Nanobody substitutions against UPF0201 protein A3K80_07350

The target is UPF0201 protein A3K80_07350, from unclassified Candidatus Bathyarchaeota.

Target sequence: MEDVTVIVESDILPTEDESKVERAVRNIFPLIEIRLEENNGKIIKGYAKGLKILSELHNLLKRNRIRGAARSIMLRSISASGITVALNKQAAYAGHVSFTTDPNESPLGPIILTIQSPKPQEVIDWLVKPKRQEY

Starting nanobody binder, numbered sequentially along its chain: QVQLVESGGGLVQPGGSLRLSCAASGFTSSIDLMNWYRQVPGQGLEWVTSIFATGSPNYADSVKGRFTVSRDNPKSTVSLQMNSLKPEDTGVYYCMAIVMHRGVQEHWGQGTQVTVSS

The predicted pose of the binder on its target:
């Protein structure tokens, strides 16, 4: 599992405070190395390798009691580029994890998380344990 | 127009070395992650290695210690040095770029053949 690769991306809209967007990302990924890019607007990007960067996400999925929803979303999101999911930016600023499936759900846009692994189901299982009963 | 072109493949004896190159052109955003994959005969597509825009690499267990990935951002190239090659390393090697910009984009090269045989 040490071959896990994590990339995080979030737009910084002109109406947003850059430091608040950075805080939203760090609330979910505390140790991630953040860089700013300018490409027709400001963008925060974060890179990390290894499961360690996902430890706070793991804890938040448990505390927010959303592990079943997270498992379902992540399993549907597996592709050649890895597991790609979107997190609500405002929830992240408040220290919570909320998945978004509609890119227009928030006017501020999401935090995009990509997790690349040769064994994506093992990463999902590590992040979220199966519930005893799925409907 | 976005393009990835691999080069450096060829025929080599077991224990030999090859250096692959991937040249990127037409990208308007930085490439967040450059990957090498290989299509091994009789098997599916296998991840080999990745390198972040920062130069930090990651390797599959099967190639650790034998392969080294490096990146030259000013030249928009990524190289894969393959040492101590084995017959099991035979395959078509593809580079693949991940760009994270309001979503995930993946772009693939056409591949270069590596053959490890006596």
């Amino acid at each position: 599992m040490e071959d896990v690769t994590v990339i995080v991306e979030s737009d910084i809209l002109p109406t947003e405070d850059e430091s608040k967007v950075e805080r939203a990302v760090r609330n979910i990924f505390p140790l991630i190395e953040i860089r700013l890019e300018e490409n027709n607007g400001k963008i925060i990007k974060g890179y990390a390798k290894g499961l360690k960067i996902l430890s706070e996400l793991h804890n938040l999925l448990k505390r927010n009691r959303i592990r079943g929803a997270a498992r379902s979303i992540m399993l549907r999101s597996i592709s050649a580029s890895g597991i790609t999911v979107a997190l609500n930016k405002q929830a992240a600023y408040a220290g919570h994890v909320s998945f978004t499936t509609d890119p227009n759900e928030s006017p501020l846009g999401p935090i995009i998380l990509t997790i690349q692994s040769p064994k994506p189901q093992e990463v999902i299982d590590w992040l979220v344990k199966p519930k005893r009963q799925e409907y | 127009q976005v393009q990835l072109v691999e080069s450096g493949g060829g025929l080599v004896q077991p224990g030999g070395s090859l250096r692959l190159s991937c040249a990127a052109s037409g990208f308007t955003s930085s490439i967040d992650l450059m990957n090498w994959y290989r299509q091994v005969p009789g098997q599916g597509l296998e991840w080999v290695t990745s390198i972040f825009a920062t130069g930090s690499p990651n390797y599959a267990d099967s190639v650790k210690g034998r392969f080294t990935v490096s990146r030259d951002n000013p030249k928009s190239t990524v190289s894969l040095q393959m040492n101590s090659l084995k017959p099991e390393d035979t395959g078509v090697y593809y580079c693949m770029a991940i760009v994270m910009h309001r979503g995930v984009q993946e772009h693939w090269g056409q591949g270069t053949q590596v053959t490890v045989s006596s």

All structures and changes in binding here are computed predictions, not measurements.

1. Would changing the binder from D to K at position 32 and N to S at position 35 tighten or loosen its grip? Result: Loosen it sharply, by prediction. Binder D32 forms a salt bridge with target K45 and hydrogen-bonds to target Y47, while binder N35 hydrogen-bonds to target Q116. The variant cannot be placed reliably. Repulsion between lysines is plausible, but either substitution could be responsible.

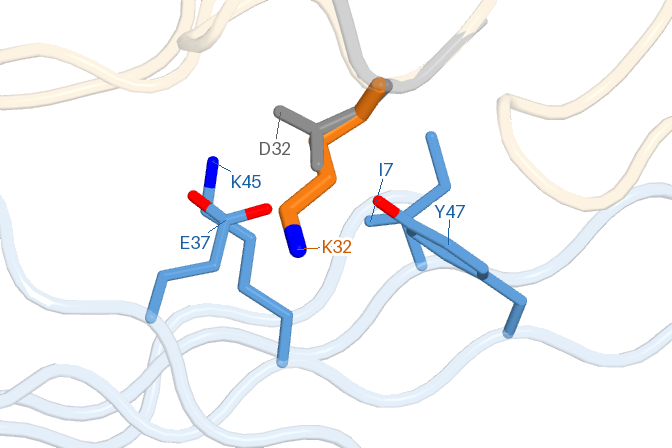
D to K at position 32, overlaid on the earlier pose, with the old side chain gray, the new orange, and target I7, E37, K45 and Y47 blue. Each close-up shows one of several predicted models, with close polar atoms joined by dashes; the text follows the consensus of the predictions, so the two can differ.

2. Does the variant with S to V at position 50 retain less affinity than the working design, still the starting sequence? Result: Yes, it is predicted to retain less. Serine hydrogen-bonds to target Q116, whereas valine only grazes target T5 and Q116. Losing the hydroxyl may contribute, as may lost contacts elsewhere.

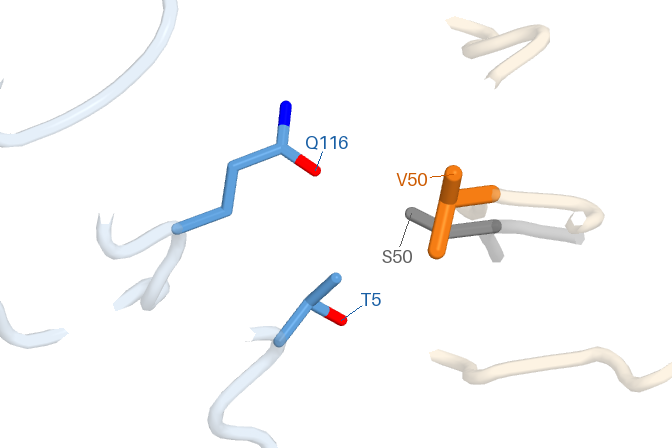
S to V at position 50, beside target T5 and Q116.

3. Does binding survive S to H at position 29, N to P at position 58 and R to F at position 102 intact? Result: No, modelled binding weakens greatly. The original residues hydrogen-bond to target N39, hydrogen-bond to target T5 and form a salt bridge with target D11, respectively. No dependable pose emerges, perhaps because proline and phenylalanine cannot supply those polar side-chain interactions.

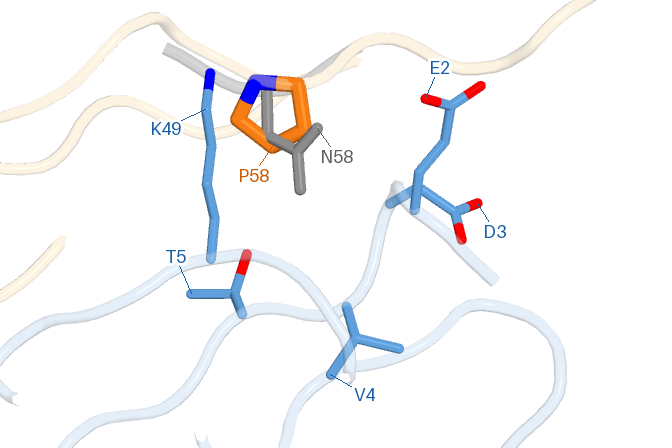
N to P at position 58, overlaid on the earlier pose near target D3, T5 and K49.

4. Does the variant with N to R at position 35, F to M at position 52 and H to K at position 101 bind more tightly than the working design? Result: No; predicted binding is weaker. The binder sits differently. Its R35 pairs with target E9, but M52 leaves phenylalanine's patch around target I7 and Y47, and K101 loses histidine's packing against target N39 and I43. The new salt bridge apparently does not compensate.

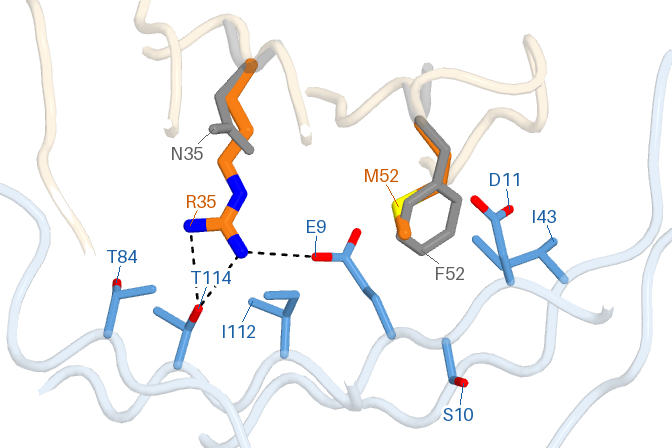
F to M at position 52 and N to R at position 35, with the old binder overlaid on the new pose, near target E9, D11, I43 and T114.

5. Verdict on S to H at position 29 and S to T at position 30? Result: Beneficial in the prediction, and this becomes the working design. Binder T30 keeps the hydrogen bond to target E37, while H29 gives up serine's bond to target N39. Added packing elsewhere, against target A80 and S81, may help, but the local contacts do not explain the gain.

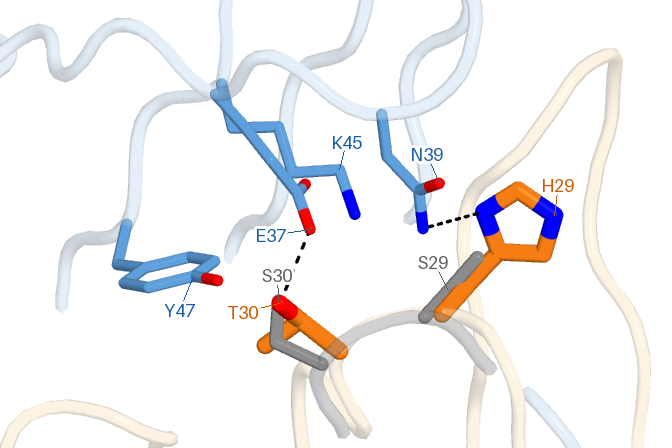
S to T at position 30 and S to H at position 29, near target E37 and N39.

6. Would L to D at position 33, I to S at position 98 and G to I at position 103 tighten or loosen the grip? Result: Loosen it greatly, the model suggests. Binder L33 rests against target T5 and I7, and binder I98 against target S81, while G103 hardly makes contact. The variant's placement is uncertain. A charge beside nonpolar target I7 is one possible cause.

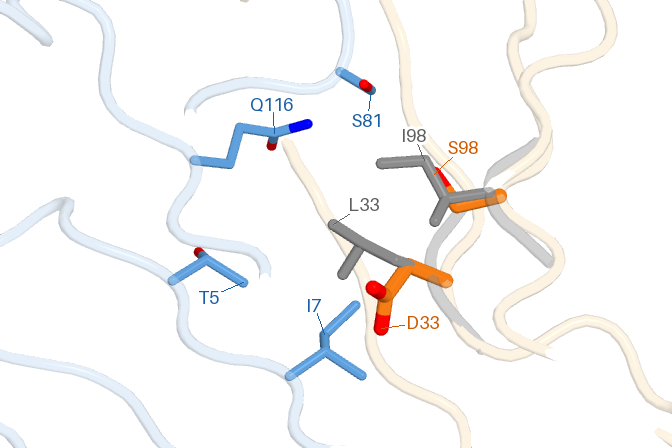
L to D at position 33 and I to S at position 98, overlaid on the earlier pose near target T5, I7 and S81.

7. Does the variant with G to P at position 103 retain less affinity than the working design? Result: Yes, far less, as computed. Glycine only brushes target E9 and I112, and proline makes no lasting contact. However, binder M100 loses its backbone hydrogen bond to target K45, suggesting that rigid proline distorts the CDR3 loop.

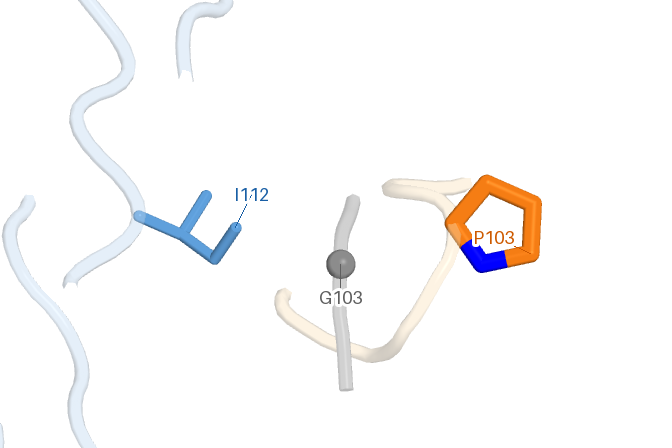
G to P at position 103, near target I112.

8. Does binding survive M to V at position 100 intact? Result: Yes, and predicted binding improves, so the working design takes V100. Valine loses methionine's contact with target T114 but keeps the packing against target I7, E9 and I112 and the backbone bond to target K45. Binder H101 gains a hydrogen bond to target D11. A compact, less flexible side chain may settle here more easily.

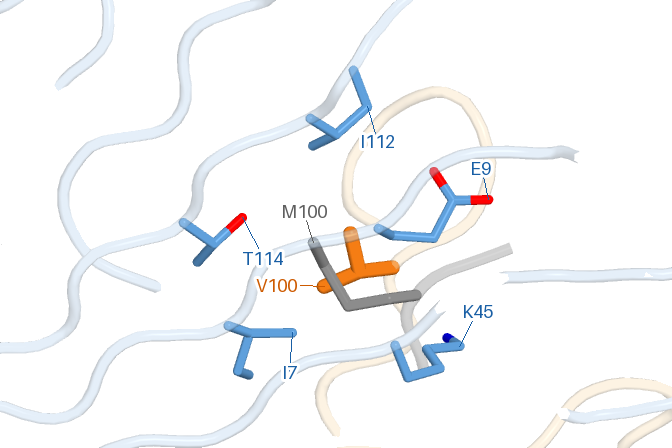
M to V at position 100, among target I7, E9, K45, I112 and T114.

9. Does the variant with N to I at position 58, V to I at position 100 and H to F at position 101 bind more tightly than the working design? Result: No; modelled binding is much weaker. The pose shifts: binder I58 loses target T5, I100 trades target I112 for packing against target K45 and Y47, and F101 lacks histidine's hydrogen bond to target D11. This round cannot separate their effects.

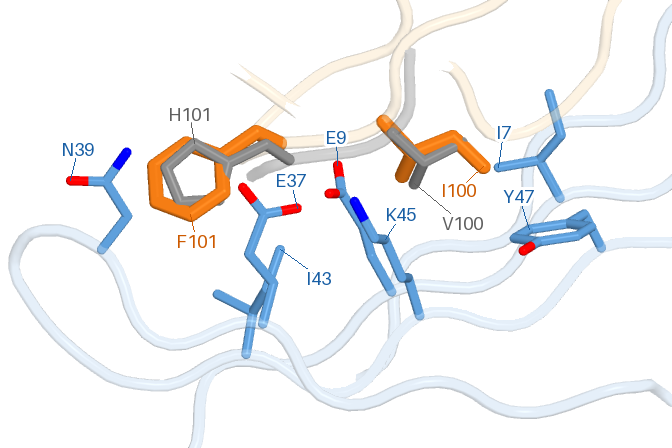
V to I at position 100 and H to F at position 101, with the old binder overlaid on the new pose, near target I7, I43, K45 and Y47.

10. Verdict on F to L at position 52, T to I at position 54 and I to V at position 98? Result: Beneficial, as modelled, and all three enter the working design. Binder L52 keeps target T5, I7 and Y47 but loses A48. Binder I54 adds target E33 to its contacts with R35 and Y47, and V98 still meets target S81. Together these aliphatic side chains may fit the target's surface better.

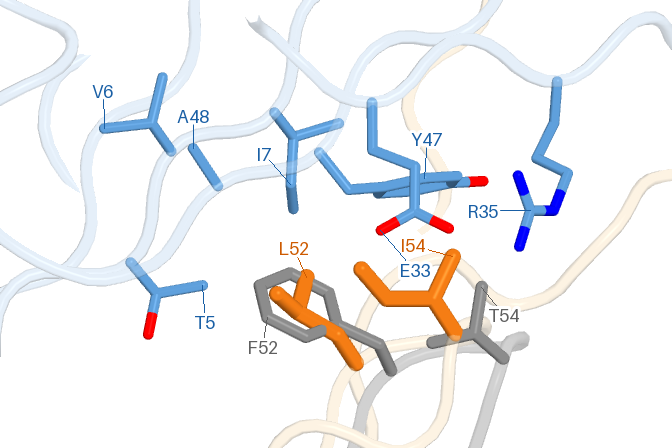
F to L at position 52 and T to I at position 54, near target T5, I7, E33, R35 and Y47.

11. Would L to F at position 33 tighten or loosen the grip? Result: Loosen it markedly, by prediction. Both side chains touch target I7 and Q116, but phenylalanine exchanges target T5 for S81, and binder I54 loses target E33. Since both are hydrophobic, size and shape probably matter here.

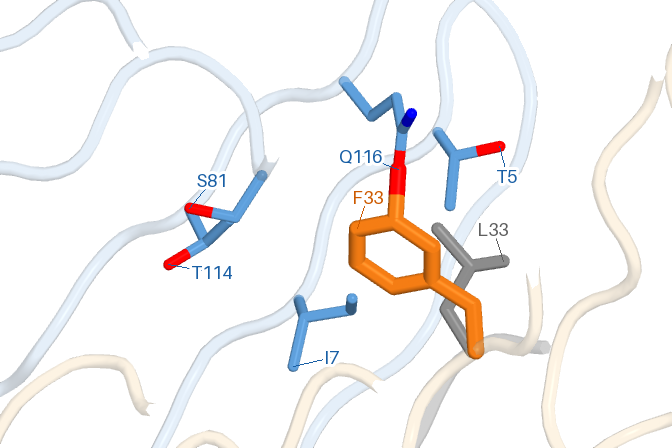
L to F at position 33, among target T5, I7, S81 and Q116.

12. Does the variant with D to N at position 32, Y to R at position 59 and G to M at position 103 retain less affinity than the working design? Result: Yes, it is expected to retain less. Binder N32 keeps the hydrogen bond to target Y47 but loses the salt bridge to target K45. Binder positions 59 and 103 make little contact before or after, so the missing charge is a likely, though unisolated, cause.

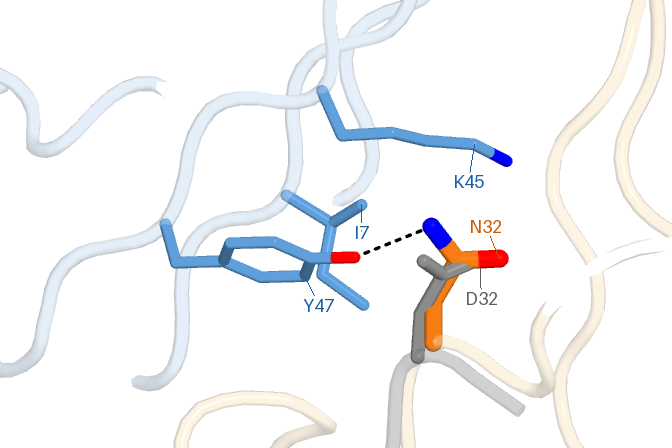
D to N at position 32, beside target I7, K45 and Y47.

13. Does binding survive S to Q at position 50 and V to Y at position 98 intact? Result: No, predicted binding weakens severely. Binder Q50 hydrogen-bonds to target T5 and Q116, which serine now only skims, and Y98 reaches beyond target S81 to I7, T114 and Q116. Yet binder N35, Y37 and W47 lose interactions with target Q116, A80 and P118, respectively. The larger side chains may crowd out their neighbours.

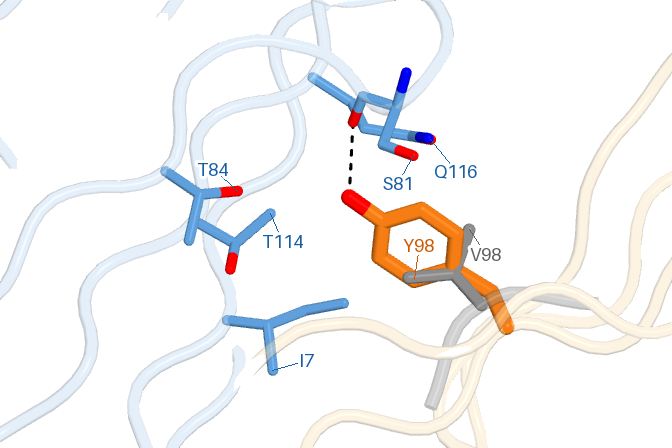
V to Y at position 98, among target I7, S81, T114 and Q116.

14. Does the variant with Y to Q at position 59 bind more tightly than the working design? Result: No, computed binding is essentially unchanged, and Y59 stays. Either residue scarcely reaches target D3, suggesting a peripheral position.

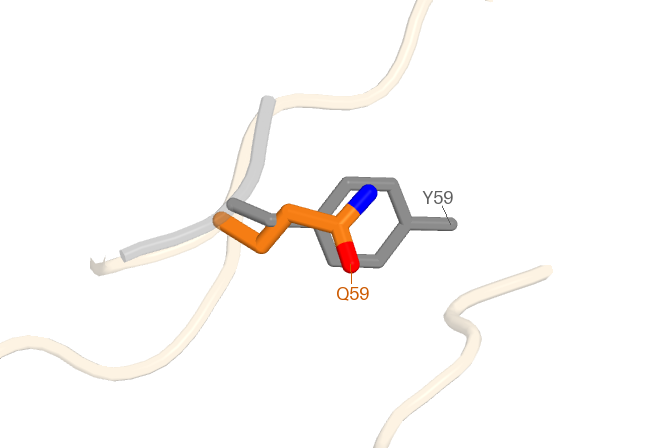
Y to Q at position 59, with no target residue close enough to draw.

15. Verdict on N to M at position 35, L to G at position 52 and I to V at position 54? Result: About neutral in the prediction, so the working design stands. Binder M35 replaces a hydrogen bond to target Q116 with packing, G52 loses leucine's contacts, and V54 keeps only target Y47. New hydrogen bonding between binder S56 and target K49 may offset the losses.

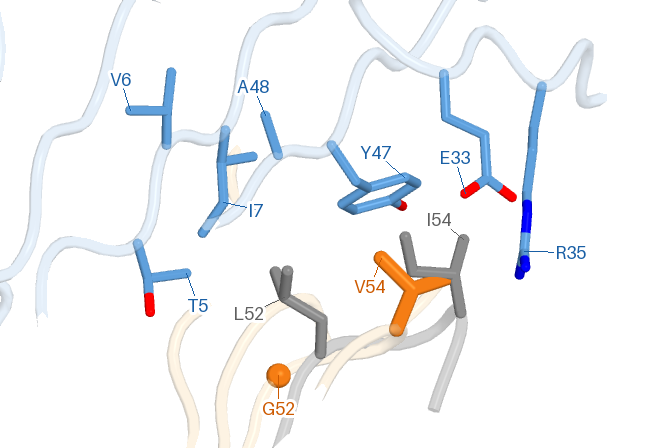
I to V at position 54 and L to G at position 52, near target T5, I7, E33, R35 and Y47.

16. Would L to M at position 33 and E to G at position 106 tighten or loosen the grip? Result: Loosen it greatly, as modelled. Binder L33 nestles against target T5, I7 and Q116, and binder E106 hydrogen-bonds to the backbone of target S81. The variant has no trustworthy pose, and disturbing either site could be the reason.

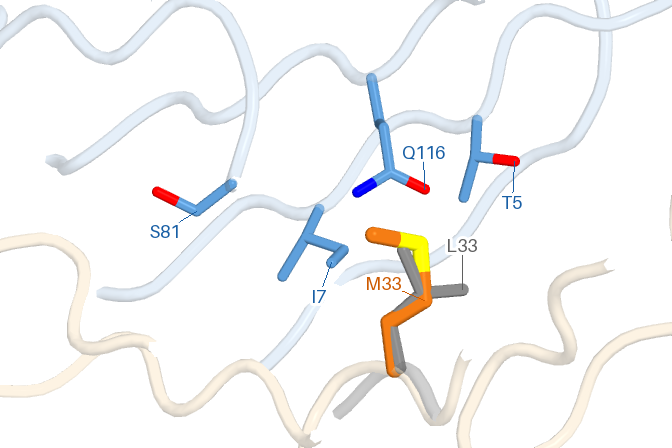
L to M at position 33, overlaid on the earlier pose near target T5, I7, S81 and Q116.

The best design overall comes from round 10 and is predicted to bind far better than the start, with a confidently modelled interface. It carries H29, T30, L52, I54, V98 and V100.

Final sequence: QVQLVESGGGLVQPGGSLRLSCAASGFTHTIDLMNWYRQVPGQGLEWVTSILAIGSPNYADSVKGRFTVSRDNPKSTVSLQMNSLKPEDTGVYYCMAVVVHRGVQEHWGQGTQVTVSS

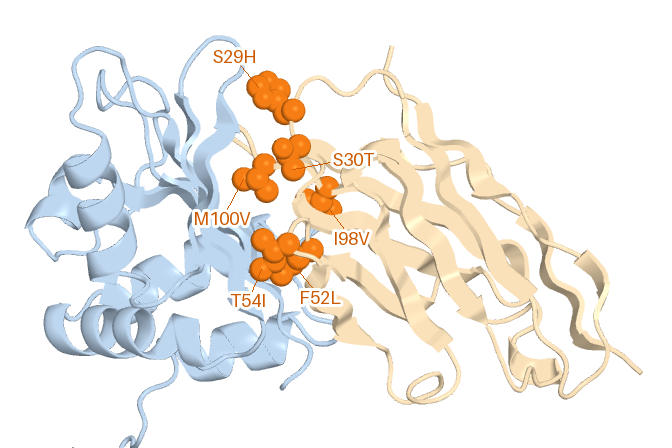
The final complex, with the target pale blue, the binder pale orange and side chains that differ from the start as orange spheres.

The predictions favor a binder that lays modest aliphatic side chains across the target's strands around T5, I7, Y47 and I112. Single substitutions support leucine at binder position 33 and valine at 100. Binder L52, I54 and V98 are supported only as a group, as are H29 and T30, and the packing at 52 and 54 appears partly replaceable.

Around this patch, the favored design supplies polar partners: acidic D32 for target K45, basic R102 for target D11, and hydrogen-bonding side chains at binder positions 30, 58, 101 and 106. The predictions argue against phenylalanine at binder position 33, valine at 50 and proline at 103. Less directly, they discourage removing the charge at 32, adding one at 33, or enlarging 50 and 98 together, even when the extra bulk makes new contacts.